# A nanobody against a Bacteroidota RNA-binding protein

The target is an RNA-binding protein from Bacteroidota, or possibly one domain of it.

Target sequence: MDNRGNNQTTLKEALKAMLEHYKLKGKLNQSRIRHQWEEMMGPSIANYTRDIKLYQGKLFIIIDSAPLRQELSYGKEKIKRLLNEQLGEEAIQEVIIR

Starting nanobody: QVQLQESGGGSVQAGGSLRLSCVASGSTSSILIMDWYRQAPGKQRELVAGIAGDTNIKYGDFVKGRFTISRDNAKNTVYLQMDSLKPEDTAVYYCAASRFDPESGAQIYWGHGTQVTVSS

A model of the two together, with the target as the first chain:
Amino acid sequence: MDNRGNNQTTLKEALKAMLEHYKLKGKLNQSRIRHQWEEMMGPSIANYTRDIKLYQGKLFIIIDSAPLRQELSYGKEKIKRLLNEQLGEEAIQEVIIR
Amino acid sequence: QVQLQESGGGSVQAGGSLRLSCVASGSTSSILIMDWYRQAPGKQRELVAGIAGDTNIKYGDFVKGRFTISRDNAKNTVYLQMDSLKPEDTAVYYCAASRFDPESGAQIYWGHGTQVTVSS
Repeated sequence: MDNRGNNQTTLKEALKAMLEHYKLKGKLNQSRIRHQWEEMMGPSIANYTRDIKLYQGKLFIIIDSAPLRQELSYGKEKIKRLLNEQLGEEAIQEVIIR
Repeated sequence: QVQLQESGGGSVQAGGSLRLSCVASGSTSSILIMDWYRQAPGKQRELVAGIAGDTNIKYGDFVKGRFTISRDNAKNTVYLQMDSLKPEDTAVYYCAASRFDPESGAQIYWGHGTQVTVSS
């Protein structure tokens, strides 16, 4: 019997599965944030939101309007708090308005 | 504390034109976005056109160059020029104005709506 091969293969398979789960969770959280954004901000602000990306705890919100970017930037901490509450976890560490 | 008054709706034949106006009054100094939305019976409200600040304009996909939004900030007024109207454009058209406050969040104000009817 060869326990070394099984143990190494099982550890590599477990790490791969964990990485795939983490990747899928990130995509799910990004999708939930996109949906919640319109409910939170209303349809008009959502229409000026070109894209929302979540990457390594950073939430990038791409805004088509300079005056809107400026106003939203003042509210970054509130945006972070409300979205993390809706997710039920601290998935967002920093909000970046571009 | 923002009041919106639409005008310019009515009935036209297909291919015709209408110009809608919306005047904002009250606490207007921090309005960032003014929009036109429409709602036909049995349908969800949809964006027709919006303008943020002076220059950032969005149109709904169905507009396809037929409508033009413009804004006169001195008069707190937004306009929608609607050309090449189709029966599918029949709806109540609503003016909306939006602001964002970092502490209280997004605020949106709606007008009463104006009916646009396009006959074939």

The site is mostly helical, spanning target Met40 to Tyr48 and Ala66 to Ile79, with Asp64 and Ser65 in a loop. Numbering runs sequentially along each chain, without an antibody scheme.

All structures and effects on binding here come from computation, not experiment. Each candidate is built on the baseline, the best design so far, beginning with the starting nanobody.

## 1. p.Ile33Val and p.Ser98Glu

The p.Ile33Val, p.Ser98Glu variant seems, in the model, to bind far less strongly than the baseline. Binder Ile33 in CDR1 rests against target Ser44, Ile45 and Tyr48, while Ser98 in CDR3 hydrogen-bonds to target Ser44. The candidate yields no reliable complex. Lost packing or a crowded, charged glutamate could each be responsible.

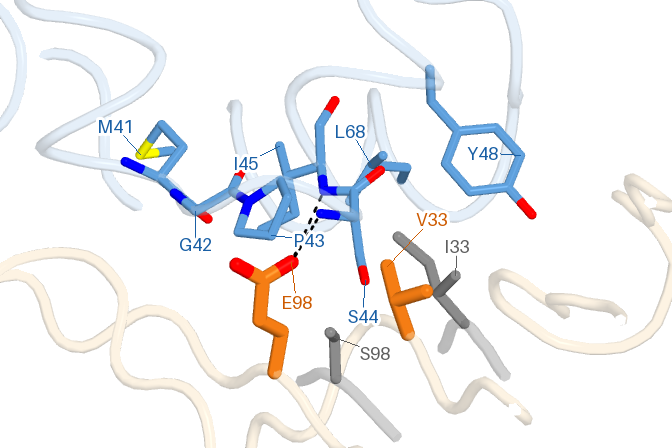
p.Ile33Val and p.Ser98Glu near target Ser44, Ile45 and Tyr48, with old side chains gray, new ones orange and target residues blue. Each close-up shows one of several predicted models, with close polar atoms joined by dashes; the text goes by what most predictions agree on, which may be fewer bonds.

## 2. p.Gly53Ser and p.Ile108Gln

Modeled here are p.Gly53Ser and p.Ile108Gln, which appear to enhance binding greatly. In CDR2, serine only grazes target Pro67, as glycine does. In CDR3, glutamine keeps isoleucine's contact with target Pro43, and its amide adds a hydrogen bond to target Ser44, while binder Ser98 loses its own.

Binder Leu32 gains contact with target Pro67, and binder Asp54 displaces Asn56 as the partner of target Ser65, adding a hydrogen bond. The benefit may be spread across these changes, and both replacements enter the baseline.

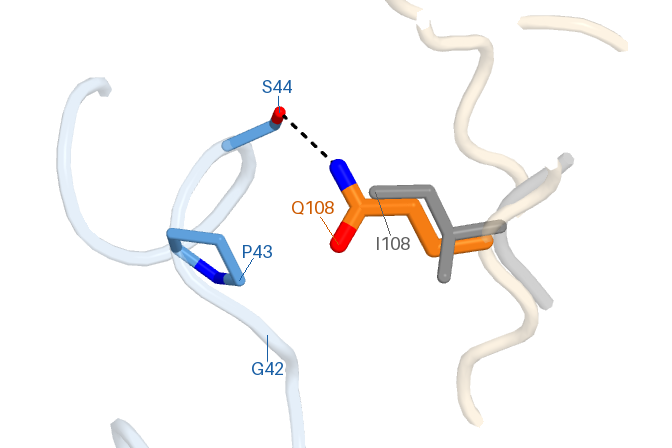
p.Ile108Gln beside target Gly42, Pro43 and Ser44.

## 3. p.Ile57Leu

The predicted effect of p.Ile57Leu on binding is an improvement over the baseline. Either side chain at this CDR2 position makes only marginal contact with target Tyr48, so the contacts do not explain the gain. Leu57 is carried forward.

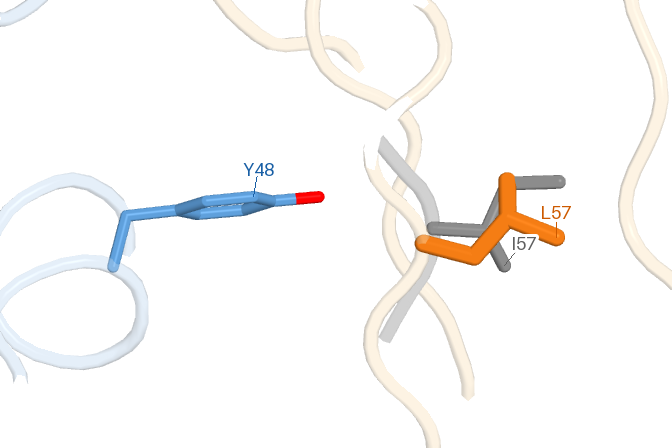
p.Ile57Leu near target Tyr48.

## 4. p.Ile33Met and p.Lys58Leu

With p.Ile33Met and p.Lys58Leu, the nanobody is predicted to bind far less strongly than the baseline. No dependable pose emerges. Methionine exchanges a compact, branched side chain for a flexible one against target Ile45 and Tyr48. Leucine cannot make the salt bridge from CDR2 Lys58 to target Asp64. Either change could matter.

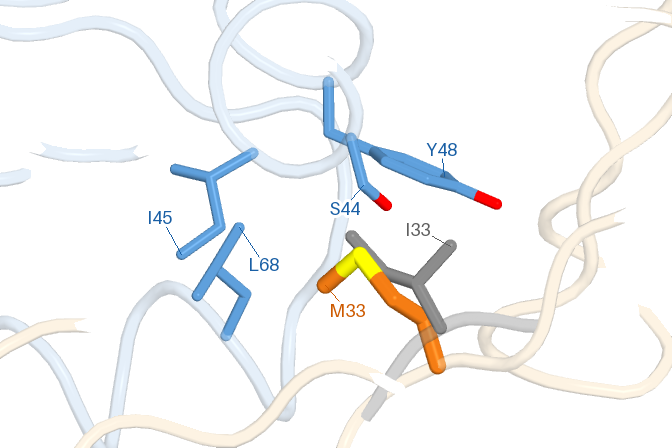
p.Ile33Met among target Ser44, Ile45, Tyr48 and Leu68.

## 5. p.Ser53Pro and p.Glu103Gln

This candidate models p.Ser53Pro with p.Glu103Gln, and the pair appears to impair binding. Binder Pro53 makes fuller contact with target Pro67, but binder Leu32 loses target Pro67 and Leu68, and framework Leu47 loses target Asn47. In CDR3, Gln103 retains the backbone hydrogen bond to target Lys78 but lacks the charge that could attract it. Proline's rigidity may also shift the neighboring loops.

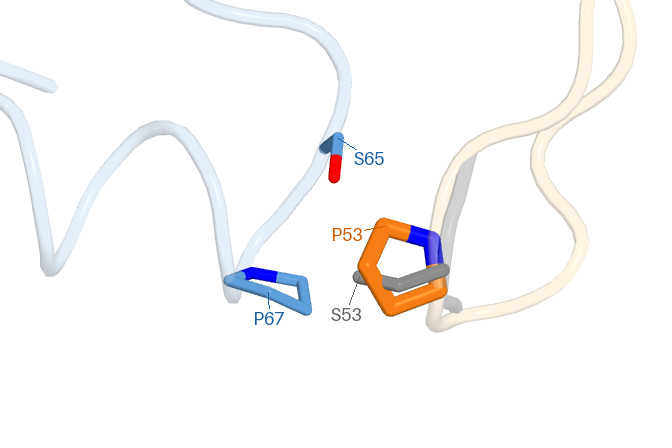
p.Ser53Pro beside target Ser65 and Pro67.

## 6. p.Ile33Val and p.Asp35Glu

Against the baseline, the computed effect of p.Ile33Val with p.Asp35Glu is a large reduction in binding. Binder Val33 keeps target Ile45 and Tyr48 but no longer reaches Ser44. In CDR1, Glu35 preserves aspartate's hydrogen bond to target Ser44 and adds one to Tyr48.

Binder Asn56 also gains hydrogen bonds, but framework Tyr37 loses target Pro43 and the Ser44 backbone, and binder Leu32 loses target Glu71. The new bonds apparently cannot offset a disturbed fit.

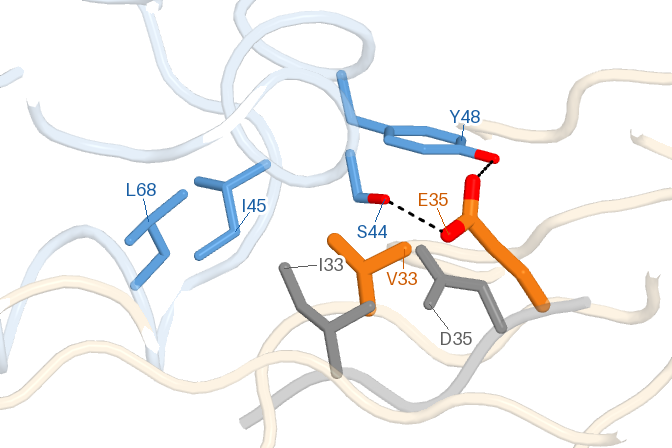
p.Ile33Val and p.Asp35Glu near target Ser44, Ile45 and Tyr48.

## 7. p.Gly50Asn and p.Ser104Ile

The modeled p.Gly50Asn, p.Ser104Ile variant seems to bind much less strongly than the baseline. In CDR2, Gly50 hydrogen-bonds through its backbone to target Tyr48. Asparagine trades that bond for packing against the tyrosine and a bond to target Asn47, while binder Tyr37 loses its bonds to Asn47 and the Ser44 backbone. CDR3 position 104 stays peripheral to target Lys78, so crowding at position 50 is the likelier cause, though it is not isolated.

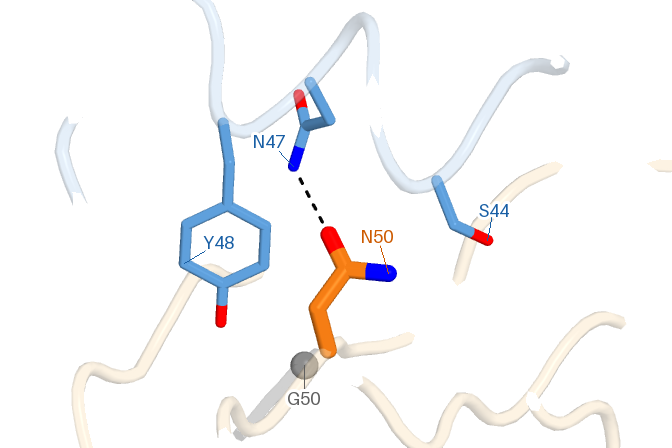
p.Gly50Asn beside target Ser44, Asn47 and Tyr48.

## 8. p.Phe100Tyr and p.Pro102Ala

The modeled replacements are p.Phe100Tyr and p.Pro102Ala, and they appear to enhance binding. In CDR3, Tyr100 lies against the same target residues as phenylalanine: Met41, Glu71, Leu72 and Gly75. Ala102 keeps proline's contact with target Tyr74. An added hydroxyl or a freer backbone might help, but the unchanged contacts do not reveal why. Both join the baseline.

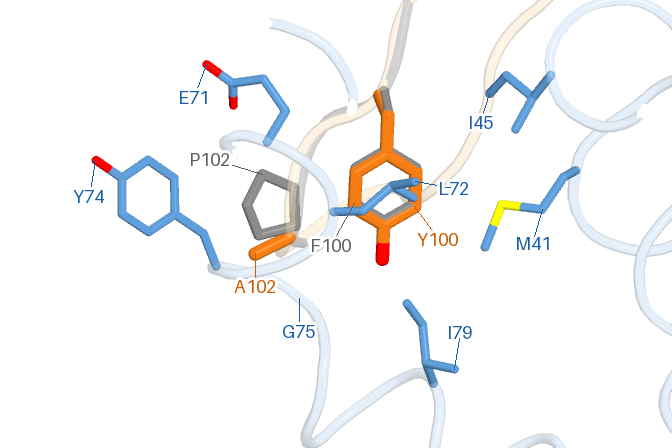
p.Phe100Tyr and p.Pro102Ala near target Met41, Glu71, Leu72, Tyr74 and Gly75.

## 9. p.Asn56Val and p.Glu103Leu

The expected effect of p.Asn56Val with p.Glu103Leu is a large reduction from baseline binding. The model cannot place this candidate with confidence. In CDR2, Asn56 touches target Tyr48 and Asp64, and its side chain hydrogen-bonds to the Asp64 backbone, which valine's cannot do. Leu103 removes a negative charge near target Lys78. Both put hydrocarbon beside polar partners, a plausible cost.

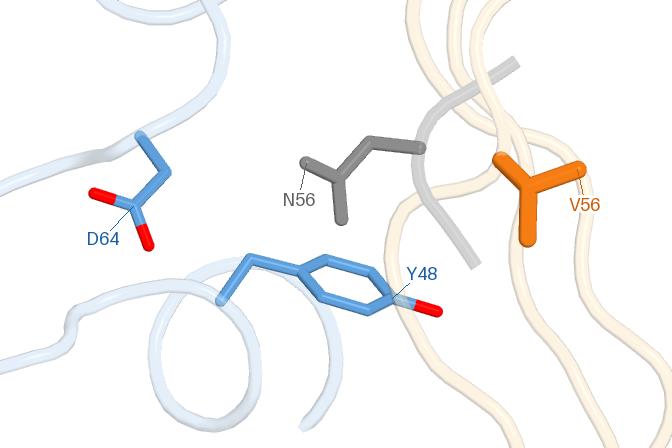
p.Asn56Val beside target Tyr48 and Asp64.

## 10. p.Lys58Val

The p.Lys58Val variant is predicted to bind less strongly than the baseline. Valine still touches target Tyr48 but loses both the packing and the salt bridge with target Asp64, and binder Asn56 stops packing there too. This lone replacement suggests that lysine's reach and charge are useful, consistent with the leucine in candidate 4.

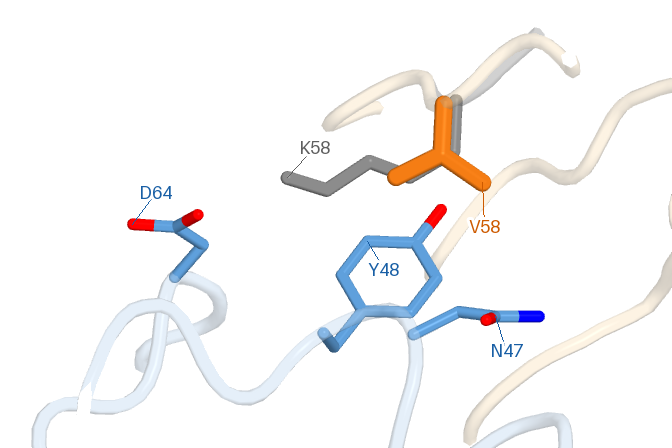
p.Lys58Val near target Asn47, Tyr48 and Asp64.

## 11. p.Ala52Gly and p.Asp54Thr

Here p.Ala52Gly and p.Asp54Thr are modeled together, and they appear to impair binding severely. No credible pose results. Glycine removes the methyl that Ala52 sets against target Tyr48 and may loosen CDR2. Threonine changes the shape and charge of Asp54, which hydrogen-bonds to target Ser65 and the Ala66 backbone and touches Pro67. Their contributions cannot be separated.

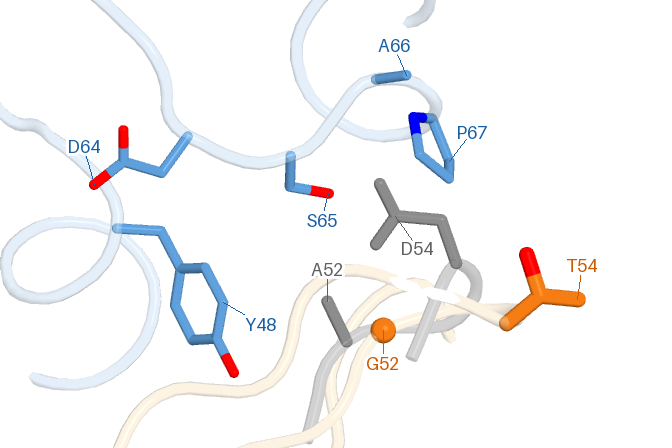
p.Ala52Gly and p.Asp54Thr near target Tyr48, Ser65, Ala66 and Pro67.

## 12. p.Asp35Phe and p.Ala52Asn

For p.Asp35Phe with p.Ala52Asn, the computed effect is a steep reduction from baseline binding. Binder Phe35 contacts target Ser44 and Tyr48 but gives up the hydrogen bond to Ser44. Binder Asn52 keeps target Tyr48 and bonds to Ser65, while binder Asp54 loses its bond to that serine. Although binder Ser98 regains target Ser44, Ile33 loses it and Leu32 loses target Pro67. The larger side chains seem to displace existing contacts.

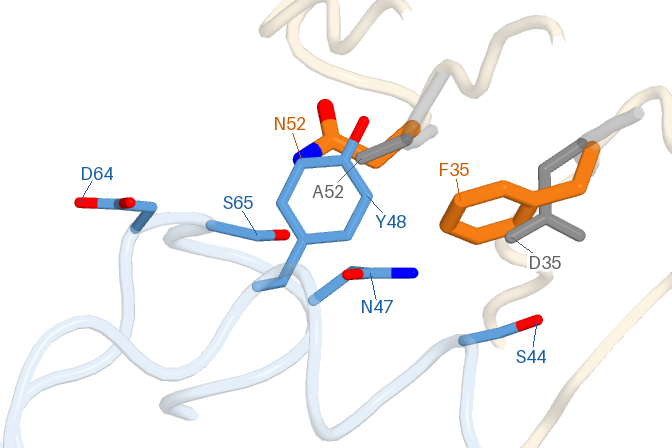
p.Asp35Phe and p.Ala52Asn near target Ser44, Tyr48 and Ser65.

## 13. p.Asp35Glu and p.Ala106Phe

The p.Asp35Glu, p.Ala106Phe variant is expected to bind far less strongly than the baseline. Its pose is too uncertain to read. CDR3 Ala106 sits against target Met41, where a phenyl ring may not fit. Glutamate lengthens the side chain facing target Ser44, as in candidate 6, so the ring need not be the cause.

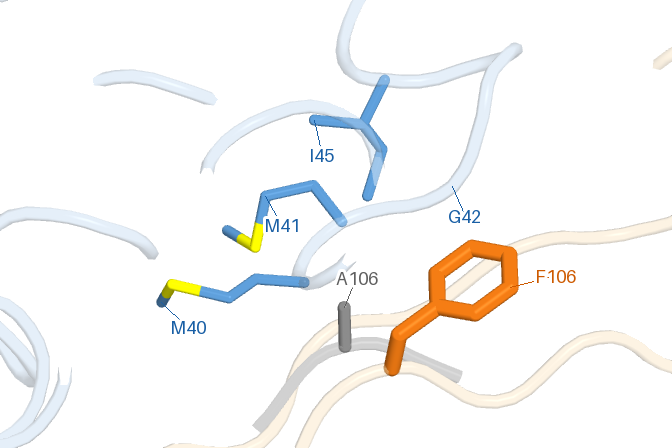
p.Ala106Phe near target Met40, Met41, Gly42 and Ile45.

## 14. p.Ser53Phe and p.Tyr100Asn

Modeling p.Ser53Phe with p.Tyr100Asn suggests greatly impaired binding. Binder Phe53 gains packing against target Pro67 and Leu68, but binder Leu32 loses Pro67 and binder Asp54 loses target Ser65. Asn100 merely brushes target Glu71, abandoning the ring's contacts with Met41, Leu72 and Gly75. A small amide probably cannot cover that largely nonpolar patch, though the disruption around position 53 may also contribute.

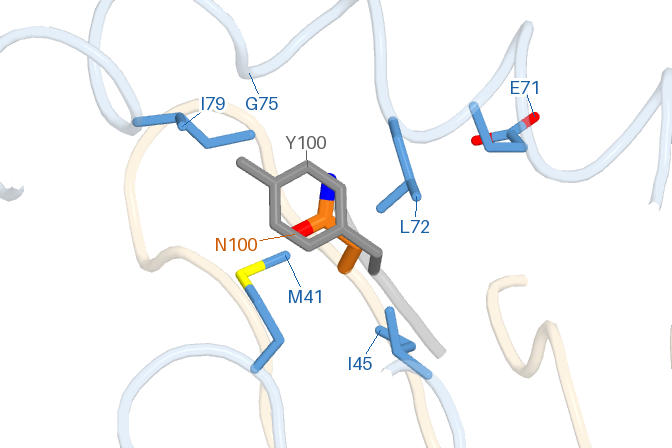
p.Tyr100Asn near target Met41, Glu71, Leu72 and Gly75.

## 15. p.Ser104Ala

The predicted effect of p.Ser104Ala on binding is about neutral. Serine and alanine both only skim target Lys78, so the hydroxyl seems dispensable at this edge of the interface. The baseline keeps Ser104.

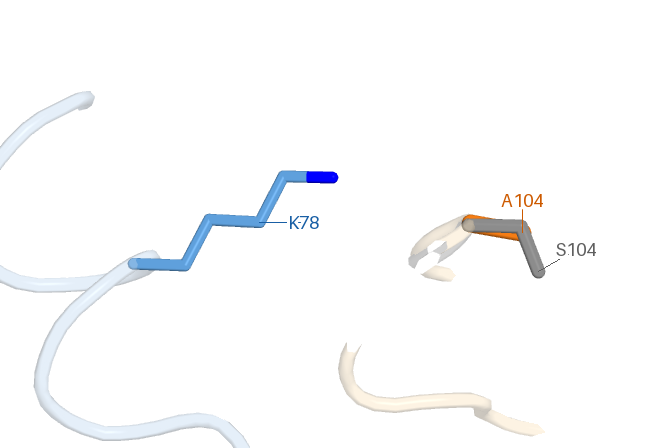
p.Ser104Ala near target Lys78.

## 16. p.Asp54Arg and p.Gly105Gln

The p.Asp54Arg, p.Gly105Gln variant seems, by prediction, to bind less strongly than the baseline. In CDR3, Gln105 packs against target Lys78 and Leu82, where glycine hardly reaches Lys78. Binder Arg54, long and positive, holds no stable target contact, forfeiting aspartate's bonds to Ser65 and Ala66. Binder Leu47, Lys58 and Ala102 also lose packing. These losses probably outweigh the new contacts.

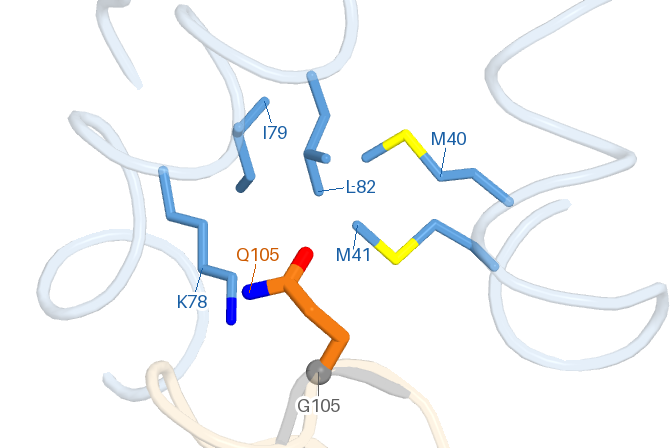
p.Gly105Gln near target Met41, Lys78, Ile79 and Leu82.

## 17. p.Ile51Thr and p.Asp54Glu

This model carries p.Ile51Thr and p.Asp54Glu, which appear to impair binding greatly. In CDR2, Thr51 retains the backbone hydrogen bond to target Tyr48. Binder Glu54 keeps aspartate's charge but makes no lasting target contact, and binder Leu47 loses target Asn47. Charge alone seems insufficient at position 54, although threonine could also unsettle the loop.

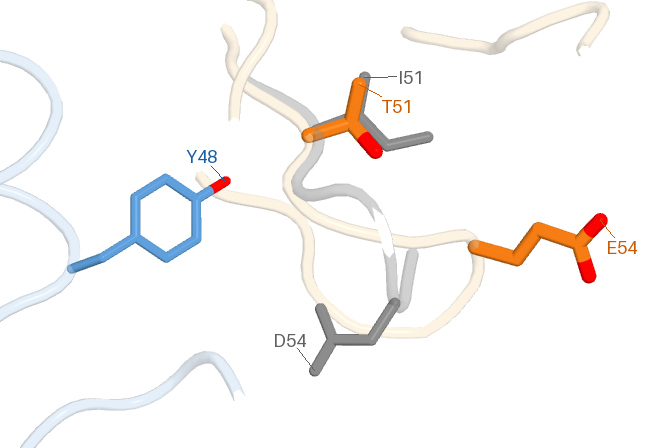
p.Ile51Thr and p.Asp54Glu with target Tyr48, the old binder superimposed on the new pose.

## The resulting design

The best design is candidate 8, carrying p.Gly53Ser, p.Ile57Leu, p.Phe100Tyr, p.Pro102Ala and p.Ile108Gln. It is predicted to bind far better than the starting nanobody, with a confidently modeled interface.

Final sequence: QVQLQESGGGSVQAGGSLRLSCVASGSTSSILIMDWYRQAPGKQRELVAGIASDTNLKYGDFVKGRFTISRDNAKNTVYLQMDSLKPEDTAVYYCAASRYDAESGAQQYWGHGTQVTVSS

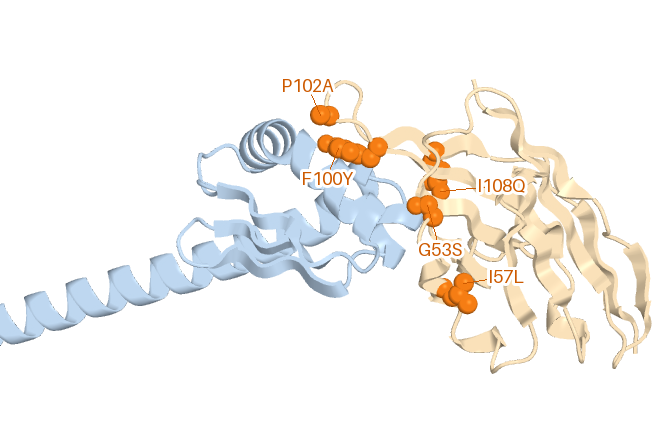
The final complex, with the target pale blue, the binder pale orange and side chains that differ from the start as orange spheres.

## What the target wants

The predictions favor a close fit around target Tyr48, with binder Ile33 and small Gly50 and Ala52, supported by CDR2 backbone hydrogen bonds. Around target Ser44, they favor short Asp35, framework Tyr37 and polar Gln108.

Along target Asp64 to Pro67, they favor polar side chains of particular lengths: Asp54, Asn56 and positively charged Lys58, with Leu32 packing alongside. The patch around target Met41 and Leu72 appears to suit an aromatic ring at binder position 100, with Ala102 and Ala106 nearby and Glu103 beside target Lys78. Ser53 and Leu57 are favored despite little direct contact, and position 104 tolerates alanine.

The models argue against enlarging binder positions 35, 50 and 52, putting proline or phenylalanine at 53, shrinking the ring at 100, or replacing Ile33, Asp54, Asn56 or Lys58. Of these warnings, only the one for Lys58 rests on a single replacement, and the others remain inferences from pairs. Across the candidates, the predictions disfavor new contacts that come at the expense of established ones.